Q: How can a small binder grip a surface made largely of polar and charged loops, with only a few greasy side chains? The target is a DUF5666 domain-containing protein from Vibrio ishigakensis, and the binder has 80 residues.

Target: MKKVLLMFLTMSVSSFATAYWGSDGEIEFKRDIPQTSGLQILDREGGIAFKGEYIRNYTGAKVKLLGNYDRKERLMIVTDSVSPNLQLHEHKILYAMGSHDSLKSGQEFRVEVMKDSHNEEYIHTKVNEDIQKIEAGEAKVISTVKLLAPSPF

Starting binder: SDEDDERLNPEVYLAKIKRLSAMFMRVLNAAASLARFDLVVKYFQEFAASVPKRFRPAHAPYYRAFMARAVEVRRRLEAQ

The two are predicted to dock like this:
């Protein structure tokens, strides 16, 4: 017993030649980091596809899904207003984002967000009507993209 | 209704029904020709057909109001 105890003390002292205070110890620093999420608009403008065209045919608006944890975000895209030449066709508007190609205005959907990825997504739109039935002039669709999943904190 | 229609947010979709019904009423009242009138009625009926079954009771008063007003507008245009 004494020889084994002395051997352990000798090994400790040979590493730290004059130490005779109490024991070495780990010091722990802690802080809880809350989960956060958010949505940032990177580009507010895009083109419009019509019936017979691929919905992603023209430039999409660009967003970034922010946060510090992996999750599936709940989102919704809502048509706010349209130009006069689209008013009779507003119910035919579809959106594309992520893996979704045929979202209706007010349809809830999910997008996977990985904290170690860029998490940038394009949003595209289509009026599912023959372009020849649209009165000549500038066609506009004004939309809001909404984040529905609440932050835990 | 199908799975996509079940995922429609009810508050947002009911607001869409109200907003689009008001727009169709304004455009109906502004119709200056029978040809324009017929187009407005056609596209209104396409919108009505797109309304999912669970929201049809909320749309029904707007549909009735639109069709009643359409009778009056048609009479005005025929009198010109």
């Amino acid at each position: 017993m004494k020889k084994v105890l002395l051997m352990f003390l000798t090994m400790s002292v040979s590493s730290f030649a004059t130490a005779y205070w109490g024991s070495d110890g780990e010091i722990e620093f802690k802080r809880d980091i809350p989960q956060t999420s958010g949505l940032q608009i990177l580009d507010r403008e895009g083109g419009i596809a019509f019936k017979g065209e691929y919905i992603r045919n023209y430039t999409g608006a660009k967003v970034k899904l922010l946060g510090n944890y992996d999750r599936k975000e709940r989102l919704m895209i809502v048509t706010d207003s349209v130009s006069p030449n689209l008013q009779l066709h507003e119910h035919k508007i579809l959106y594309a984002m992520g893996s979704h190609d045929s979202l209706k205005s007010g349809q809830e959907f999910r997008v996977e967000v990985m904290k170690d990825s860029h998490n940038e997504e394009y949003i595209h739109t289509k009026v599912n009507e023959d372009i020849q039935k649209i009165e000549a002039g500038e066609a506009k669709v004004i939309s809001t993209v909404k984040l529905l999943a609440p932050s835990p904190f | 209704s199908d799975e996509d229609d079940e995922r429609l947010n009810p508050e947002v979709y009911l607001a869409k029904i109200k907003r689009l019904s008001a727009m169709f009423m304004r455009v109906l009242n502004a119709a200056a020709s029978l040809a324009r009138f017929d187009l407005v009625v056609k596209y209104f009926q396409e919108f009505a057909a797109s309304v999912p079954k669970r929201f049809r009771p909320a749309h029904a008063p707007y549909y009735r109001a639109f069709m009643a007003r359409a009778v009056e507008v048609r009479r005005r245009l025929e009198a010109q």

A: Initially, the binder's N-terminal loop follows target residues K104 to E108, while two helices cover the target's Q87 to K92 stretch and nearby strands. Every structure, gain, loss and tie discussed here is computed, not measured. Each mutant is compared with the template, the best design so far.

Q: How would you characterise the effect of R7N on binding?

A: Strongly unfavourable, in the prediction. In the binder's loop, R7 makes a backbone-to-backbone hydrogen bond with the target's E108. Asparagine could keep that bond, so the contact doesn't explain why the mutant has no reliable placement.

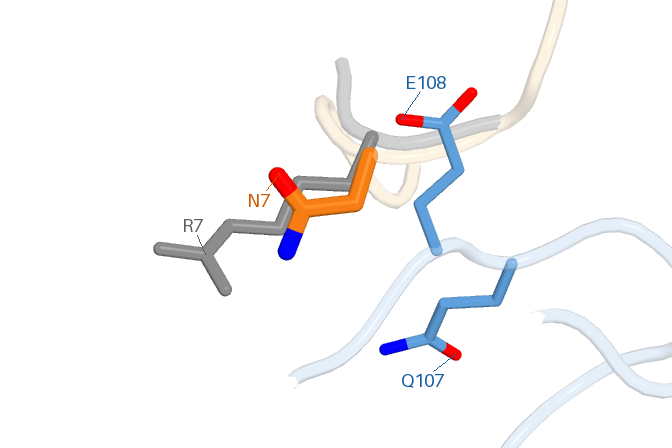
R7N near target Q107 and E108, with the old side chain gray, the new one orange and target residues blue. In every panel, a dashed line is a polar contact in that particular model; a bond that most other predictions lack is treated as absent in the text.

Q: Where does V12E+R19I+F24V+E46D land relative to the template?

A: Far below it, with no dependable complex predicted. V12E puts charge against the target's greasy M76 and V78, and R19I removes a salt bridge to target E90. The other changes shorten side chains reaching target L88 and K92. Any could be responsible.

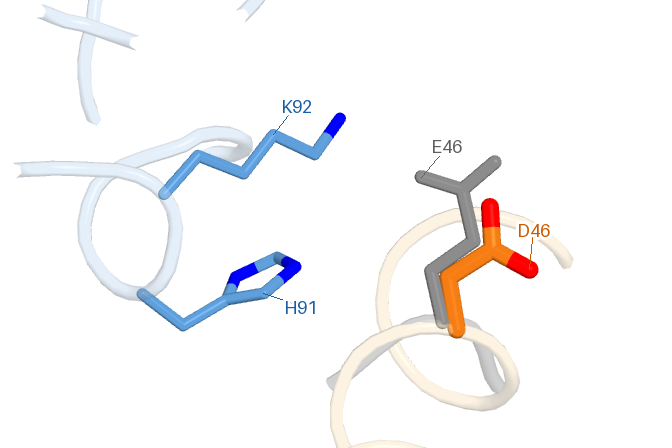
E46D near target H91 and K92, laid onto the template's pose.

Q: Is R7M+F24P+Y43R+E46F predicted to bind less well than the template?

A: Yes, much weaker binding is predicted, and the docking is uncertain. Proline may distort the first helix where F24 meets target L88. The second helix loses both the Y43 ring against target L88 and H89 and the E46 salt bridge to target K92.

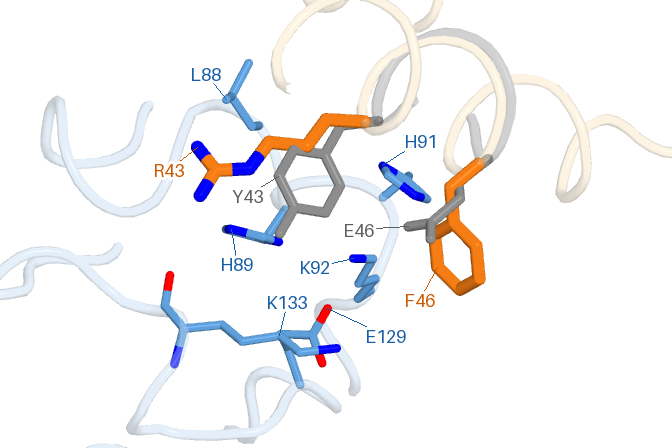
Y43R and E46F near target L88, H89, H91, K92, E129 and K133, laid onto the template's pose.

Q: Does L20A+F47L gain or lose affinity?

A: It loses a great deal of predicted affinity and finds no convincing position. L20 and F47, one on each helix, lean against the target's E90 and H91 respectively. Shrinking both plausibly leaves a gap.

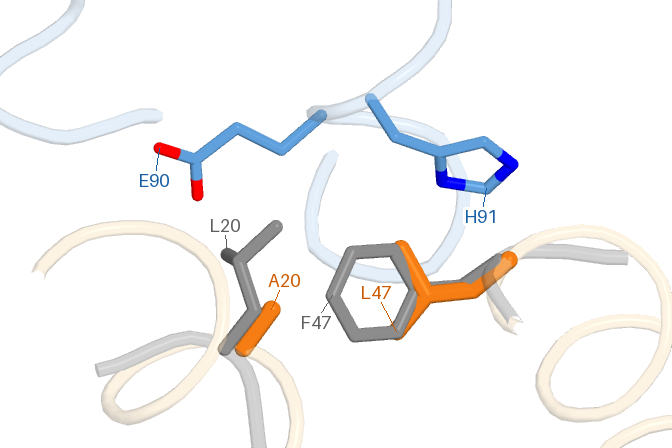
F47L and L20A near target E90 and H91.

Q: By your best estimate, does D4E strengthen, weaken or preserve binding?

A: It weakens it sharply, by this estimate. D4, in the loop, touches and hydrogen-bonds to target Q107. The longer glutamate holds no lasting contact, and neighbouring D5 loses its salt bridge to target K104, suggesting that the loop shifts.

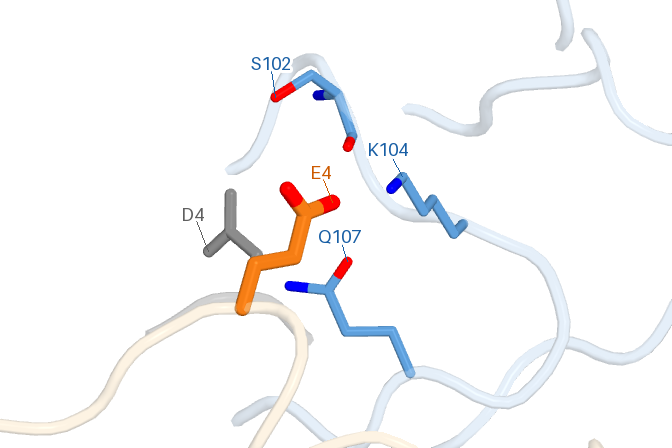
D4E near target S102, K104 and Q107.

Q: Is L8R+N9H beneficial, detrimental or neutral?

A: Highly detrimental, as modelled, with no trustworthy pose. L8 rests against target Q107, while N9 touches target M76 and hydrogen-bonds to G106 and E108. A histidine ring may not fit that network, though the arginine could equally be at fault.

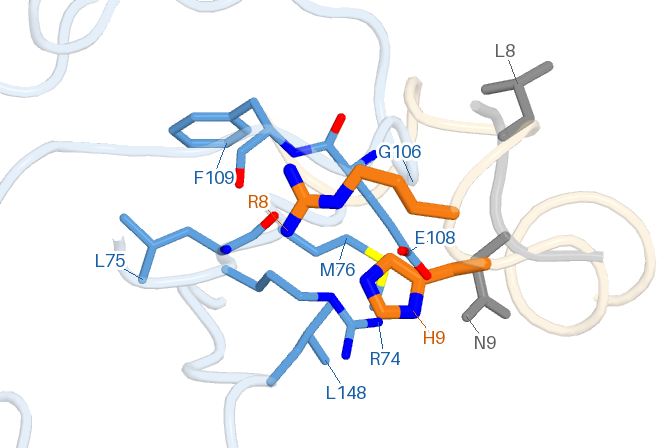
N9H and L8R near target R74, L75, M76, G106, E108, F109 and L148, laid onto the template's pose.

Q: What is the effect of R7N+K16Y?

A: Favourable: predicted binding improves, and this becomes the template. N7 keeps the backbone bond to target E108. On the first helix, K16 lay against target H91; Y16 only grazes E90, H91 and S105, while binder L20 now reaches H91. Since R7N alone fares badly, K16Y makes the difference in this background, perhaps by letting the helix settle. D4 lets go of target Q107, so that contact appears dispensable.

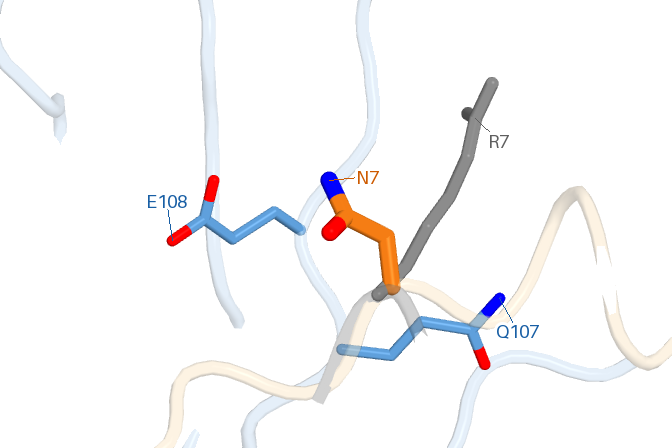
R7N near target Q107 and E108.

Q: Where does A32K land?

A: Above the template in the prediction, so it is carried forward. Position 32 lies in the loop between the helices, and neither residue keeps contact with the target. The contacts don't explain the gain.

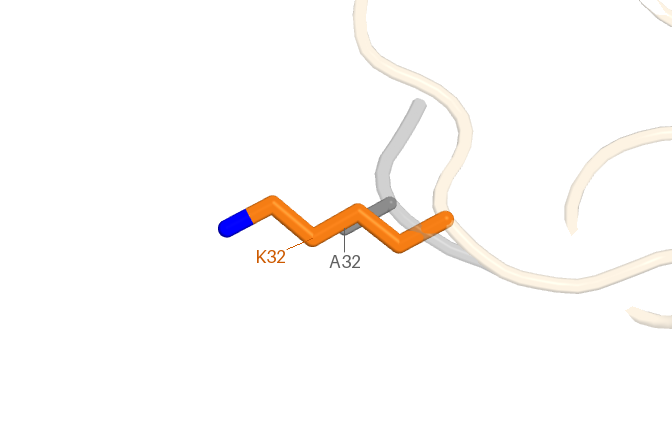
A32K, with no target residue close enough to be drawn.

Q: Is weaker binding predicted for Y16M+R19Q+M23I+V27T?

A: Yes, far weaker binding is expected, with no settled placement. All these changes lie on the first helix. In the current template, Y16 rests against target E90 and R19 salt-bridges to it, which glutamine cannot do. M23 and, faintly, V27 touch target Q87, and their replacements may also contribute.

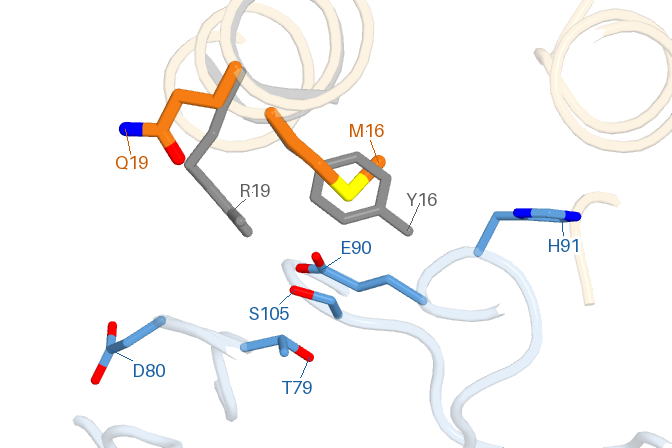
R19Q and Y16M near target T79, D80, E90, H91 and S105, laid onto the template's pose.

Q: Does R19Q+E46Q gain or lose affinity?

A: It loses heavily in predicted affinity, and its pose is unreliable. R19 pairs with target E90 and hydrogen-bonds to the backbone of T79, while binder E46 pairs with target K92. Glutamines remain polar but are neutral, which suggests that at least one of these charges matters.

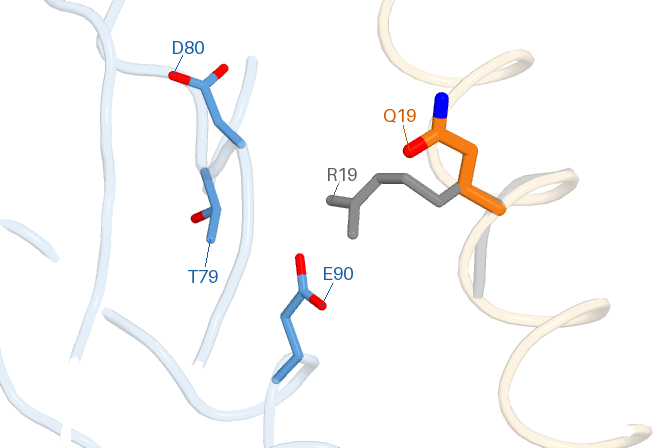
R19Q near target T79, D80 and E90, laid onto the template's pose.

Q: What is your estimate for Y16K+R19Y+F24I+E46S?

A: It greatly weakens binding, by this estimate, leaving the docking unresolved. The same salt bridges are given up, and aromatic rings disappear from beside target E90 and L88. Restoring K16 also recreates its combination with N7, which fared poorly before.

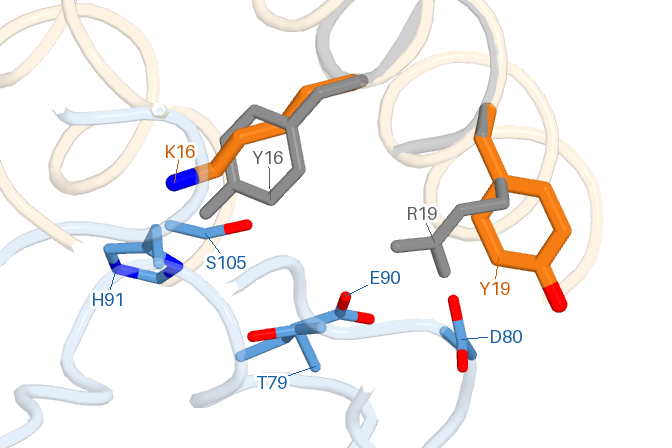
R19Y and Y16K near target T79, D80, E90, H91 and S105, laid onto the template's pose.

Q: Which label suits L8G+Y16F+R19E+F24Y?

A: Severely detrimental, as computed, and no credible complex emerges. Glycine removes the side chain against target Q107, and R19E sets a negative charge facing target E90. The other changes remove a hydroxyl near target E90 and add one near L88. Repulsion is plausible but not isolated.

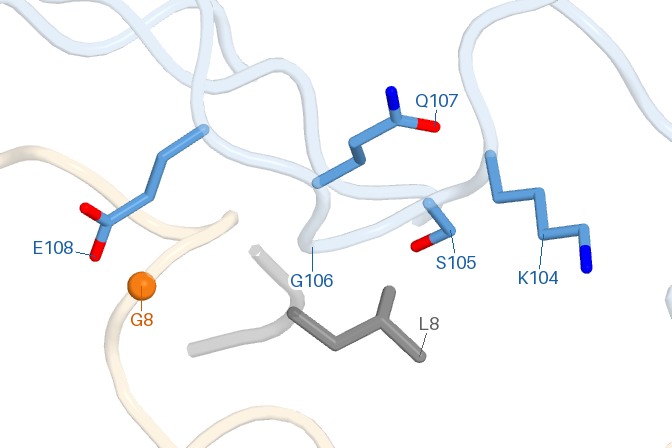
L8G near target K104, S105, G106, Q107 and E108, laid onto the template's pose.

Q: How does L8H+V12L+Y16L+F47M affect binding?

A: Very unfavourably, the prediction says, with no firm placement. The changes reshape the surfaces meeting target Q107, M76 and V78, E90, and H91. Most retain nonpolar character, hinting that greasiness cannot substitute for shape.

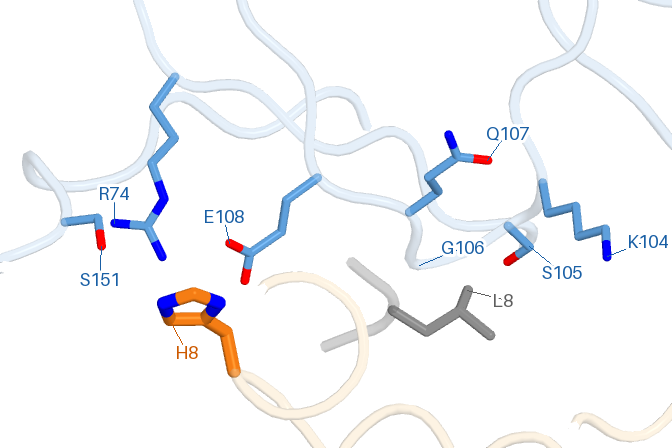
L8H near target R74, K104, S105, G106, Q107, E108 and S151, laid onto the template's pose.

Q: Where does Y16F alone land?

A: Far below the template, with no assured pose predicted. The ring that meets target E90 remains, and only its hydroxyl goes. That group may suit the polar surroundings, but Y16 shows no hydrogen bond to the target, so the explanation is tentative.

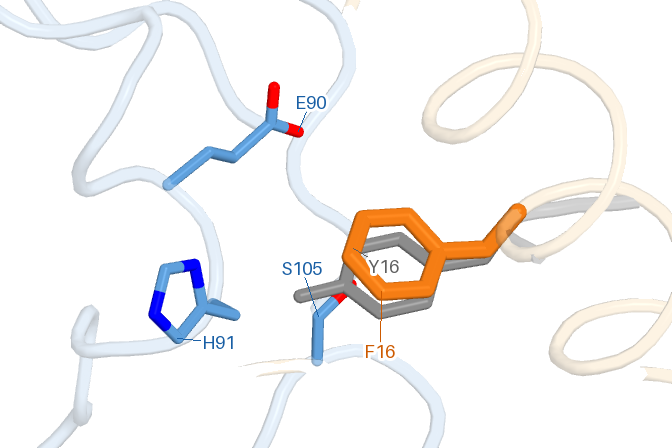
Y16F near target E90, H91 and S105, laid onto the template's pose.

Q: Would V12L be expected to bind less well?

A: Yes, much weaker binding is predicted. V12, on the first helix, nestles against target M76 and V78, whereas leucine keeps only M76. Binder N9 also stops resting against target E108, and Y16 and L20 against E90. The larger side chain seems to wedge the helix out of place.

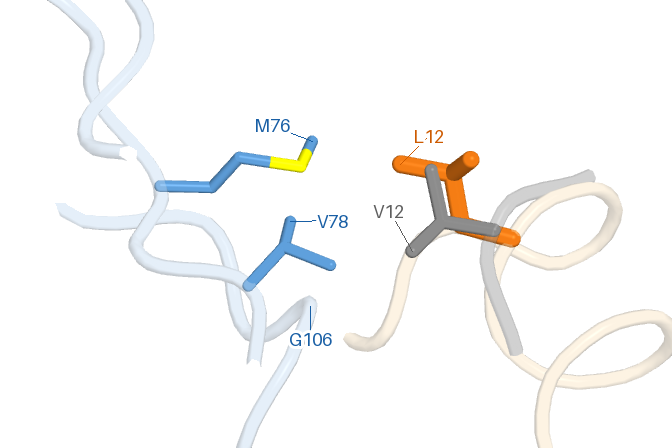
V12L near target M76, V78 and G106.

Q: Does R19V+L20Q+F24A+E46A gain or lose affinity?

A: It loses much of its predicted affinity and cannot be placed with confidence. The salt bridges to target E90 and K92 go, a polar group replaces the leucine against E90 and H91, and the ring covering L88 is removed. Their separate effects are unknown.

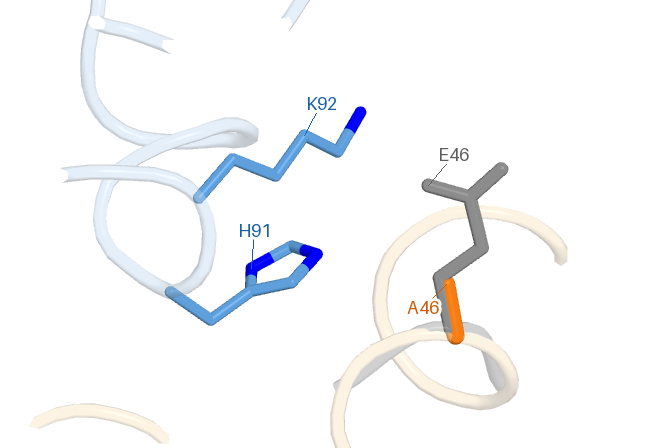
E46A near target H91 and K92, laid onto the template's pose.

Q: Does E6T strengthen, weaken or preserve binding?

A: It roughly preserves it, by this estimate, and the template stays. Loop residue E6 only brushes target Q107, and threonine only brushes K104 and Q107, so little is lost or gained.

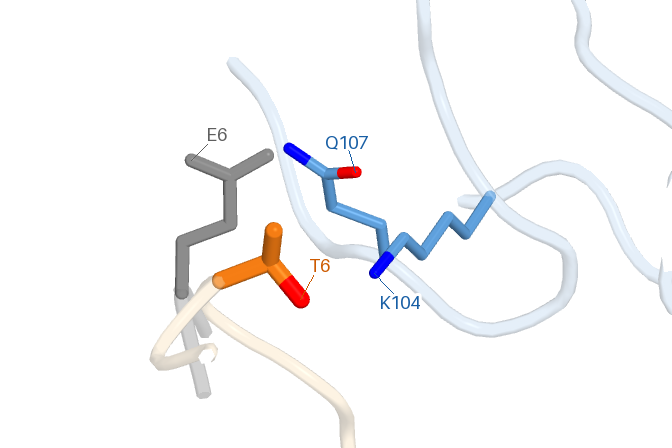
E6T near target K104 and Q107.

Q: Which label would you choose for E6R+L8Y+V27H+Y43K?

A: Beneficial, as predicted, and all the changes are kept. In the loop, R6 reaches further than glutamate, lying along target K104 and Q107 and hydrogen-bonding to Q107 and the S102 backbone. Y8 extends leucine's contact with target Q107 to K104 and G106.

On the first helix, H27 hydrogen-bonds to target Q87 and rests against L88, both of which valine only skimmed. On the second, K43 retains tyrosine's contacts with target L88 and H89, adding contact with H91, a hydrogen bond to H89 and a salt bridge to E129, despite the like charge of nearby K92.

Binder L39 and V40 also close onto target L88, and E46 hydrogen-bonds to H91, while Y16 leaves target E90. No single change can take the credit.

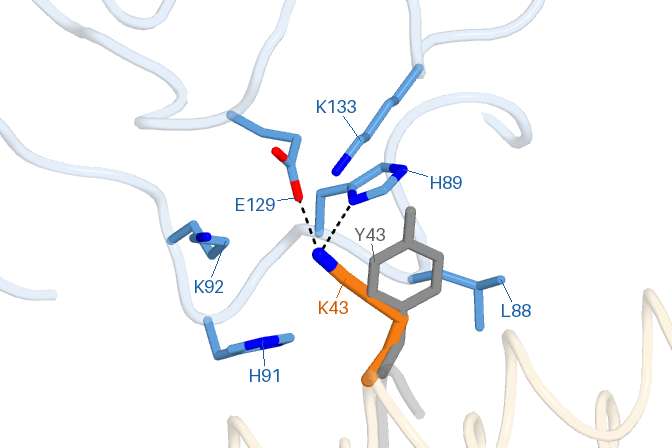
Y43K near target L88, H89, H91, K92, E129 and K133.

Q: Which design is best overall?

A: The one carrying E6R+R7N+L8Y+K16Y+V27H+A32K+Y43K. It is predicted to bind far better than the start, with a confidently modelled interface.

Final binder: SDEDDRNYNPEVYLAYIKRLSAMFMRHLNAAKSLARFDLVVKKFQEFAASVPKRFRPAHAPYYRAFMARAVEVRRRLEAQ

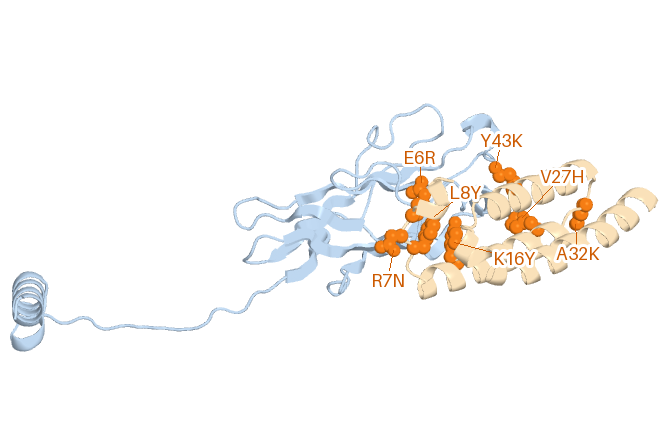
The final complex, with the target pale blue, the binder pale orange and side chains that differ from the start as orange spheres.

Q: What does this target want from a binder?

A: The predictions favour a loop that hydrogen-bonds to the target's G106 and E108 through binder N7 and N9, with long or aromatic side chains, R6 and Y8, along target K104 and Q107. They favour a compact valine at 12 against target M76 and V78, and tyrosine at 16, although its contacts don't explain why.

On the helices, the favoured design surrounds target L88 with F24, H27, L39 and V40, lays M23 against Q87, and covers H91 with L20 and F47. Its charges are complementary: binder R19 to target E90, K43 to E129, and E46 to K92. Lysine at 32 helps for unexplained reasons.

The clearest things to avoid are leucine at 12, phenylalanine at 16, N7 alongside K16 and, in the starting loop, glutamate at 4. Dropping the R19 and E46 charges or shrinking the nonpolar side chains also looks costly in the predictions, though that evidence comes only from combined changes.